# Substitutions in an antibody Fv designed against bacterial lactoylglutathione lyase

Target, bacterial lactoylglutathione lyase: MLTHAPMTTILPVKDLSRACDFYGKTLGLSATGLQADGKFLFNCNGGAVLALFPKPEGTRAEHTAVSFRVDDIVSEIRDLESRGVKFQDYDLPGFKTVGHVCVLGSEKAAWFNDPEGNILCLHEDVGAR

Starting Fv, numbered sequentially along each chain: VH: EVQLVQSGAEVKKPGASVKVSCKASGYYFEIYEIYWVRQAPGQGLEWIGEIDPVDKEENFNEKFKSRATLTVDTSTSTAYLELSSLRSEDTAVYYCARGSRLDYWGQGTLVTVSS VL: DIQMTQSPSSLSASVGDRVTITCKASQNIDGYLAWFQQKPGKAPKGLIRSASSLQSGVPSRFSGSGSGTDFTLTISSLQPEDFATYYCQQYYNFPVTFGQGTKVEIK

Predicted structure:
């Protein structure tokens, strides 16, 4: 049973040094450090772990790899933009961003990429709908 | 800087209608609902309803559903509450507020209903 | 409907006192709770959202805690400007409901 097993999210990166600067310095994740197998680990809130592994081809994934739950998505967008993060915008039927935010019923979401092509998300739970 | 600026005080007779405006600025109007809350003199806070500015979906406190209408004008970033068939117990300060967490409030609009 | 019950309904305190106000929901609301301060003749002002997250510009002497059904607002060292009425609000389900208020008065 995996009910109580902590999870590690593993992302491929082309340039480990560049990726570590992004997740550590730009996003503010707390580094655990380089592991014997070549992965570099970050501690996340709630006991979660994010691991970066070197992969020369990088990612070909076109889906959201990780989403961070935030209390105030508008404030977090402003903070991350001030640190150089560029948010993606969409204008599709039922899927439109305004101020980088997509309203999805009981939650709001915003998307950006790491320097390695991984798609990341912020989400905010807004309650009653 | 987020601001919600409401229309001025109203004096109405029983049976009349009132329309209160709430002009929003300092944020993207489309990404937050507008909530309406009232406070009778010396009383607590009472939720009237809310409106989504994009799809115009409304949710009401059942107490007001038959008499309240919520609208928005996205071109002017303005929300409106219209309350019909006014009674003396509708005398209250009416507030607009931003989002389900009510993080920013208008200054309030006193509606006095008296014969 | 989810009923929100505050305790106490009023209290008297001195500047510098630690003040604790409780709010109980009639059913689980997870952390979907906000706290507000209201002074006479003024609109309510948001203090806390998500049970414990301080709104921007709110002094650090205010703190919120709790989850599920039992929530607490704490003022660690009461200041003259903190004499007001405080409300809790749930935003877990419609209809949105408020506590009846707690008036904090000078002793």

All structures and effects on binding described here come from computational predictions of the complex, not from measurements.

## Light-chain Y92K

Y92K, in CDR-L3, is predicted to be beneficial relative to the starting design. Both tyrosine and lysine only graze target G127 and A128, and the one added contact lies elsewhere, where light-chain R49 now packs against target D71. The local contacts therefore do not explain the gain. This mutant becomes the reference, the best design so far and the basis for further substitution and comparison.

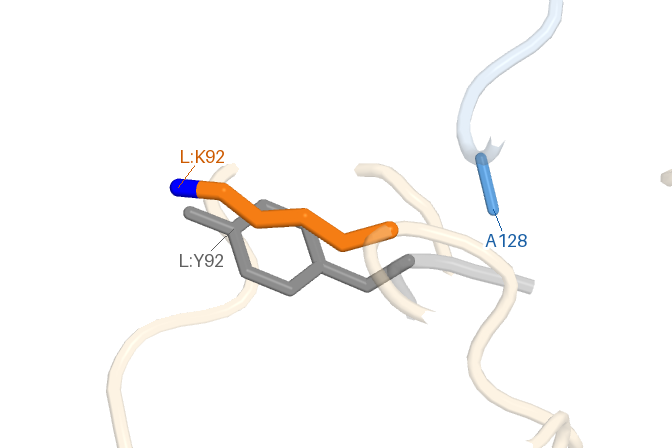
Light-chain Y92K beside target A128, with the old side chain in gray, the new one in orange and the target in blue. These views use one predicted model apiece and draw its polar contacts as dashes; the text follows the consensus of the predictions, so the two can differ.

## Heavy-chain Y28K

Y28K ranks far worse than the reference. The CDR-H1 tyrosine rests against V98 and G99 in a target loop, whereas the lysine mutant cannot be placed on the target with confidence. A flexible, charged side chain is probably a poor replacement for the broad ring that covers this nonpolar patch. Y28 is kept.

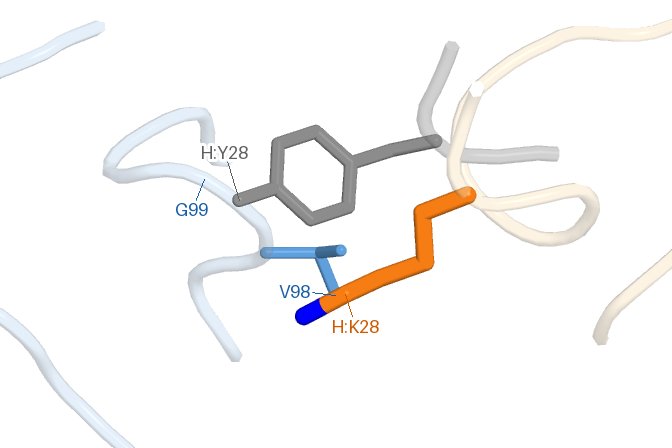
Heavy-chain Y28K, superimposed on the reference pose, with target V98 and G99.

## Heavy-chain I31E

I31E, also in CDR-H1, is expected to reduce affinity. Isoleucine packs against target V98, V101 and V103, and its backbone forms a hydrogen bond with target K108. Glutamate instead lies against target V74 and forms a salt bridge with target R78.

Its neighbors change partners too. Heavy-chain Y32 exchanges target K108 for packing on V74 and a hydrogen bond to D72, heavy-chain E33 pairs with target K108, and heavy-chain Y28 leaves target V98 and G99. The new polar contacts apparently do not compensate for abandoning the valine cluster, and the substitution is discarded.

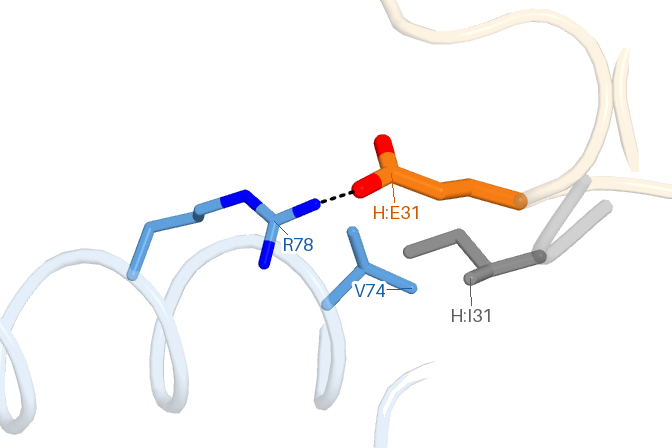
Heavy-chain I31E with target V74 and R78, the reference binder superimposed on the mutant pose.

## Light-chain R49K

The framework substitution R49K is predicted to be neutral. Arginine packs against target D71 and D72 and forms salt bridges with both, while lysine keeps only the bridge to D72. Target D71 also loses its salt bridge with heavy-chain R101 and its hydrogen bond with light-chain S50. The remaining positive charge may suffice at this acidic loop, although the contacts do not show why the losses cost so little. The reference retains R49.

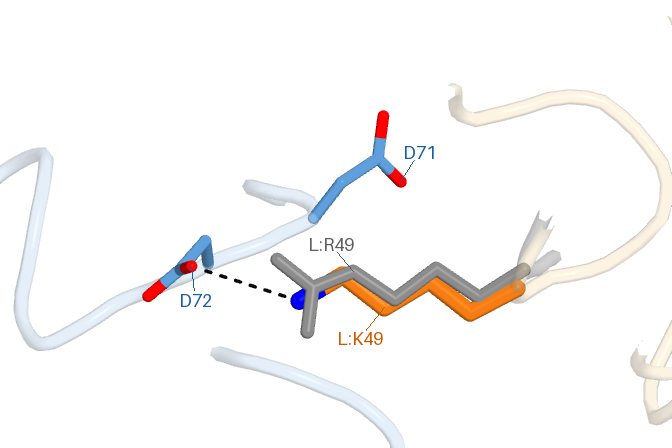
Light-chain R49K with target D71 and D72.

## Heavy-chain D52N

D52N gives a predicted loss. This CDR-H2 aspartate has no persistent target contact in the reference, and the mutant yields no reliable binding pose, so no particular interaction accounts for the result. The negative charge may help attract target R129 or maintain the shape of the antibody loop. D52 stays.

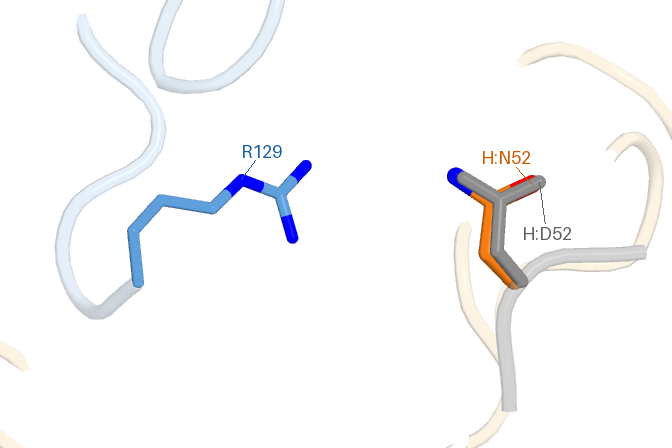
Heavy-chain D52N with target R129.

## Heavy-chain I31A

I31A is predicted to be strongly deleterious. Isoleucine spans target V98, V101 and V103, but with alanine the placement of the Fv becomes uncertain. A methyl group is presumably too small to cover the three valines. Together with I31E, this suggests that the position needs both bulk and nonpolar character, and I31 is retained.

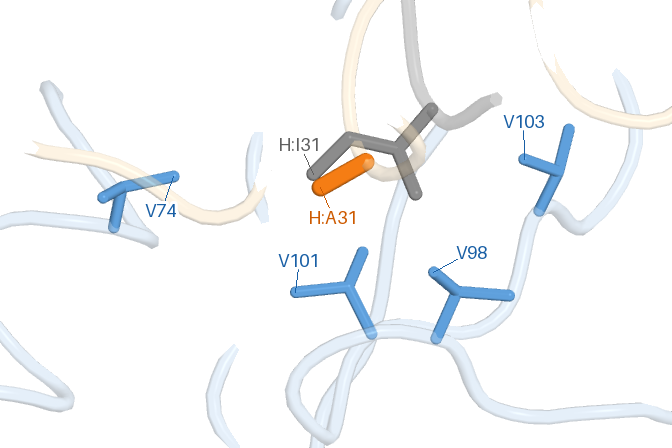
Heavy-chain I31A with target V74, V98, V101 and V103.

## Light-chain F94M

The CDR-L3 mutant F94M ranks worse. Phenylalanine lies against A128 and R129, the last two residues of the target sequence, whereas methionine packs only against A128. Target R129 gains packing from heavy-chain D52 and a salt bridge with heavy-chain E57, and heavy-chain S100 adds a hydrogen bond to the target A128 backbone. These contacts seem not to replace the flat aromatic surface, and F94 is kept.

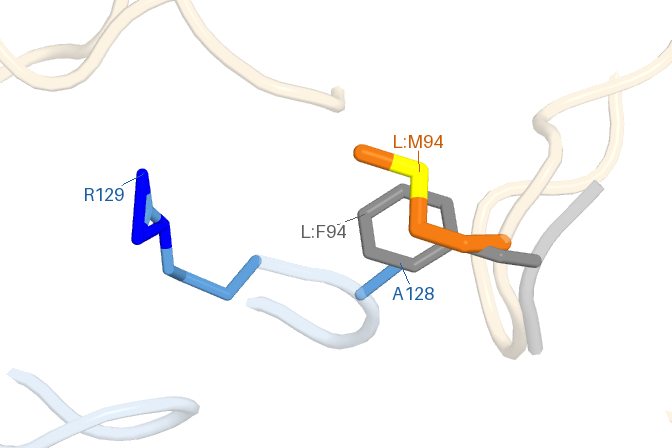
Light-chain F94M with target A128 and R129.

## Heavy-chain E33M

E33M, in CDR-H1, is predicted to be harmful. Glutamate has only marginal contact with target R129 in the reference, and methionine packs against that residue. Heavy-chain Y35 also gains packing on target R129 and a hydrogen bond to its backbone, and heavy-chain S100 meets target A128. However, light-chain F94 loses target R129, and heavy-chain Y32 loses target K108.

E33 forms a salt bridge with target R129 in the starting design, so a negative charge here may be worth more than added packing. The reference is unchanged.

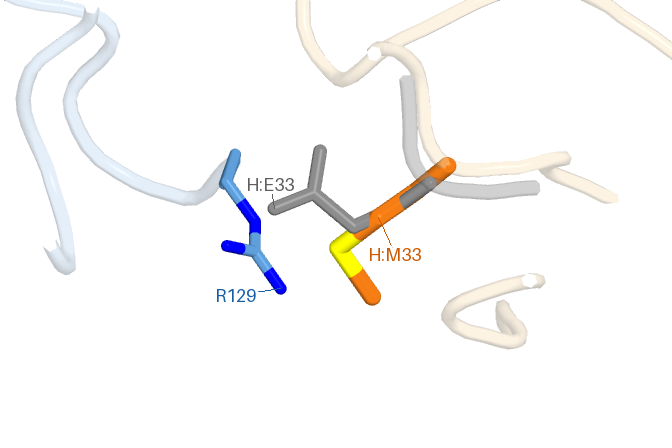
Heavy-chain E33M with target R129.

## Heavy-chain Y35F

Lower affinity is expected for Y35F. The CDR-H1 tyrosine just brushes target A128, and phenylalanine makes no lasting target contact, although heavy-chain Y32 gains packing on target V74. These small changes leave the loss largely unexplained. The hydroxyl may support the polar surroundings of the target's C-terminal tail, and Y35 remains in place.

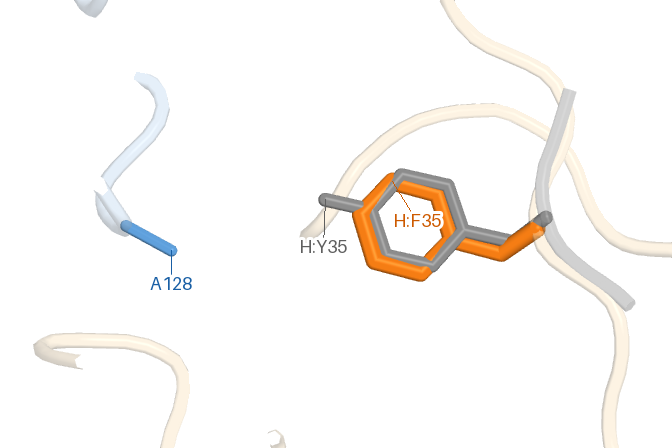
Heavy-chain Y35F with target A128.

## Light-chain F94G

F94G is a predicted loss. Removing the side chain reduces packing on target A128 and R129 to a glancing contact with A128. Heavy-chain Y35 and S100 gain hydrogen bonds to the backbone of target R129 and A128, respectively, and heavy-chain D55 pairs with target R129.

Farther away, target D71 loses its salt bridges with heavy-chain R101 and light-chain R49, along with packing from the latter. The ring may thus help seat the Fv as well as cover the tail. The substitution is not carried forward.

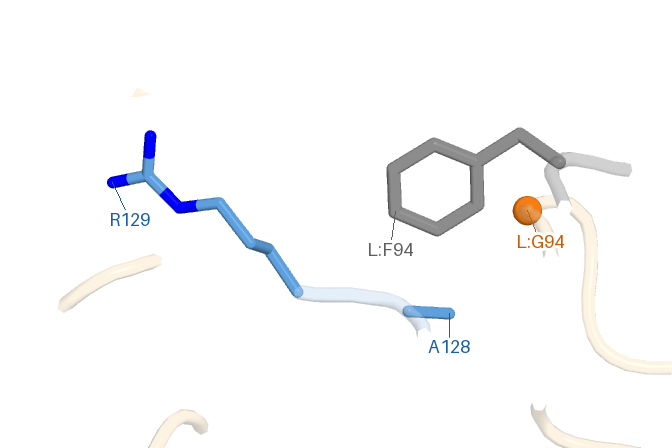
Light-chain F94G with target A128 and R129.

## Light-chain F94I

F94I is predicted to be deleterious. Isoleucine only skims target A128 and R129, where phenylalanine packs against both. Heavy-chain D55 gains a salt bridge with target R129 and heavy-chain Y32 meets target V74, while heavy-chain R101 loses packing on target E124. Since methionine, glycine and isoleucine all fall short, the size and flatness of the ring probably matter beyond hydrophobicity alone. F94 is again retained.

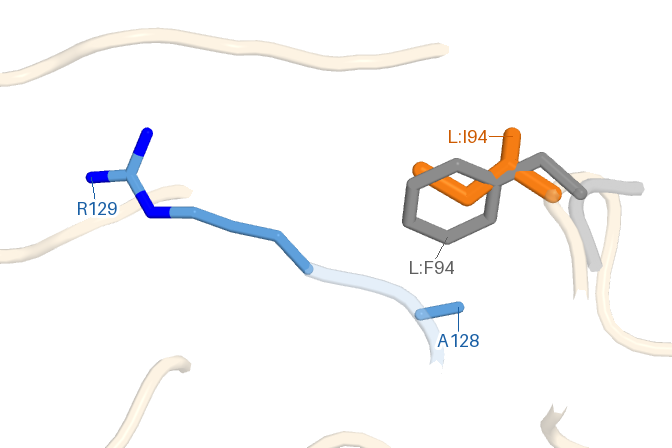
Light-chain F94I with target A128 and R129.

## Heavy-chain R101K

R101K, in CDR-H3, is expected to enhance affinity. Arginine forms salt bridges with target D71 and E124, packs against E124 and donates a hydrogen bond to the D71 backbone. Lysine keeps that hydrogen bond and the E124 bridge and adds a bond to the target D125 backbone, but lacks the other two contacts in this model.

Its compact ammonium group may fit better between the two backbone carbonyls while preserving positive charge in an acidic site. This mutant becomes the reference, carrying light-chain Y92K with it.

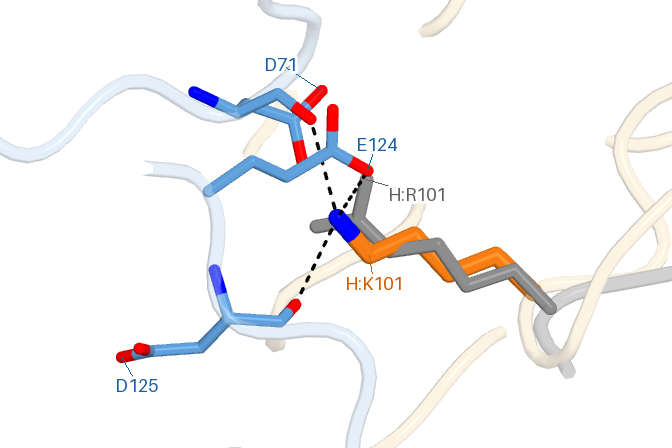
Heavy-chain R101K with target D71, E124 and D125.

## Light-chain G31D

G31D brings a predicted gain. The CDR-L1 glycine has no consistent contact with the target, whereas aspartate forms a salt bridge with R69 on a target strand. No other contacts change, so the likely benefit is a new charge pair obtained without disturbing the existing interface. G31D joins the reference.

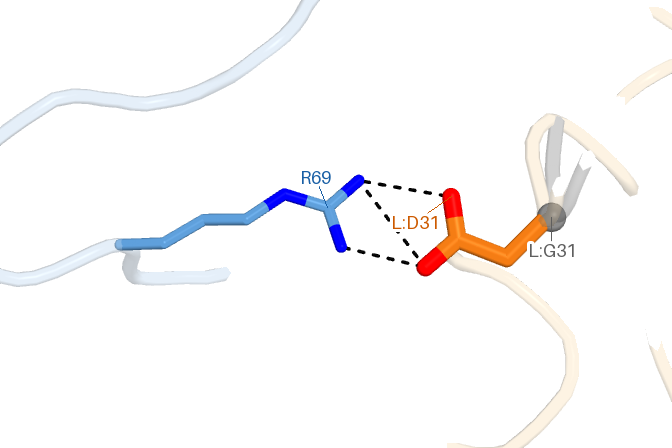
Light-chain G31D with target R69.

## Heavy-chain Y28V

Y28V ranks worse than the reference. Tyrosine covers target V98 and G99, but valine scarcely reaches V98. Heavy-chain I31 gains packing on target V74 and K108 and loses V103, and heavy-chain D103 comes close to the like-charged target D72. Valine is nonpolar but apparently too short, which, with the lysine result, points to a need for a large ring. Y28 is kept.

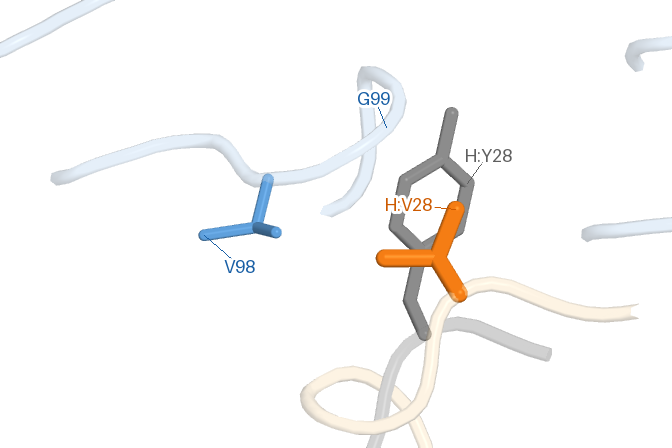
Heavy-chain Y28V with target V98 and G99.

## Heavy-chain Y32N

A large loss is predicted for Y32N. In the reference, this CDR-H1 tyrosine packs against V74 on a target helix, and the mutant gives no dependable model of the complex. The small, polar asparagine probably cannot supply the same packing surface. The substitution is dropped.

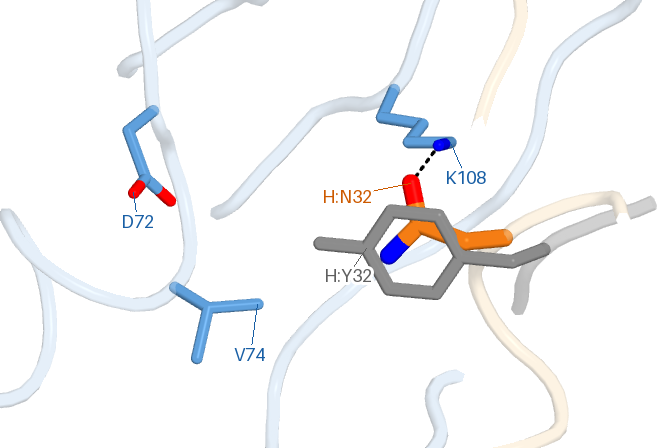
Heavy-chain Y32N with target D72, V74 and K108.

## Light-chain S50T

S50T, in CDR-L2, is predicted to be helpful. Serine and threonine both form a hydrogen bond with target D71, so the contacts offer no explanation for the difference. The added methyl group may restrict the hydroxyl to a useful orientation or fill a little space. The substitution is carried forward.

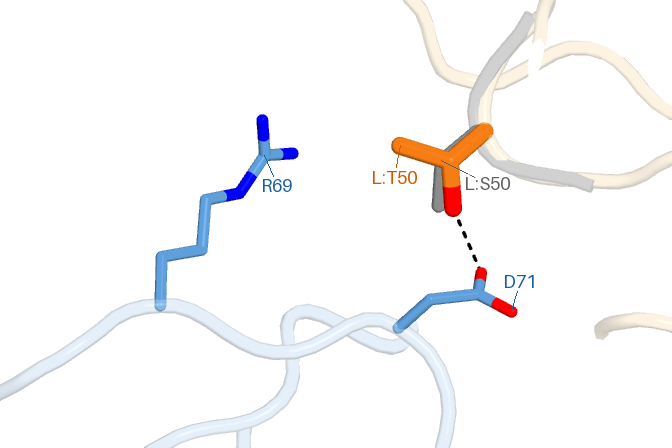
Light-chain S50T with target R69 and D71.

## Light-chain G31D+S50T+Y92K with heavy-chain R101K

The best design overall combines these four substitutions. It ranks far better than the starting Fv, and its interface is predicted with confidence.

Final sequence: VH: EVQLVQSGAEVKKPGASVKVSCKASGYYFEIYEIYWVRQAPGQGLEWIGEIDPVDKEENFNEKFKSRATLTVDTSTSTAYLELSSLRSEDTAVYYCARGSKLDYWGQGTLVTVSS VL: DIQMTQSPSSLSASVGDRVTITCKASQNIDDYLAWFQQKPGKAPKGLIRTASSLQSGVPSRFSGSGSGTDFTLTISSLQPEDFATYYCQQYKNFPVTFGQGTKVEIK

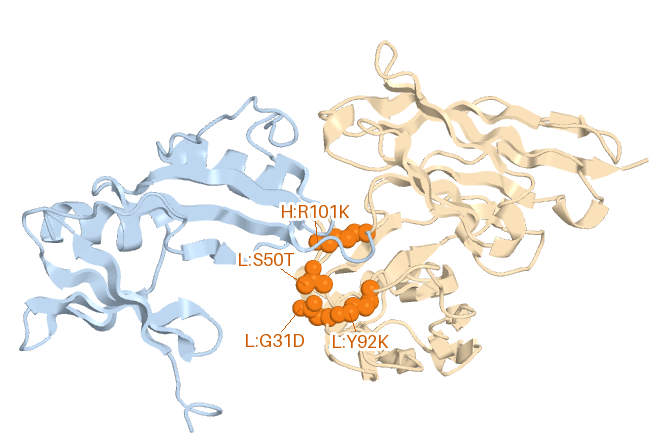
The final complex, with the target in pale blue, the binder in pale orange and the side chains that differ from the start as orange spheres.

## What the predictions favor against this target

On the target's nonpolar surface, the predictions favor large aromatic or hydrophobic side chains in CDR-H1. Heavy-chain Y28 covers target V98 and G99, heavy-chain I31 spans target V98, V101 and V103, and heavy-chain Y32 lies against target V74 and K108. Every smaller or charged replacement tried at these positions ranks worse, and all the largest predicted losses occur here.

The acidic site formed by target D71, D72 and E124 favors positive charges and hydrogen-bond donors. Lysine is preferred to arginine at heavy-chain 101, either serves at light-chain 49, and threonine is preferred to serine at light-chain 50. Nearby target R69 is matched by aspartate at light-chain 31.

The target's C-terminal tail favors aromatic packing and backbone hydrogen bonds. Light-chain Y32, Y91 and F94 line target D125 through R129. In the final model, heavy-chain S100 bonds to the target V126 backbone, and the backbones of light-chain Y91 and K92 bond to that of target A128, with lysine preferred to tyrosine at light-chain 92. Heavy-chain E33, E50, D52 and E57 surround target R129 with salt bridges.

Around this tail, the predictions argue against neutralizing heavy-chain E33 or D52, removing the hydroxyl of heavy-chain Y35, or replacing the ring of light-chain F94 with a nonaromatic residue, even when the original contact looks slight or new contacts appear in its place.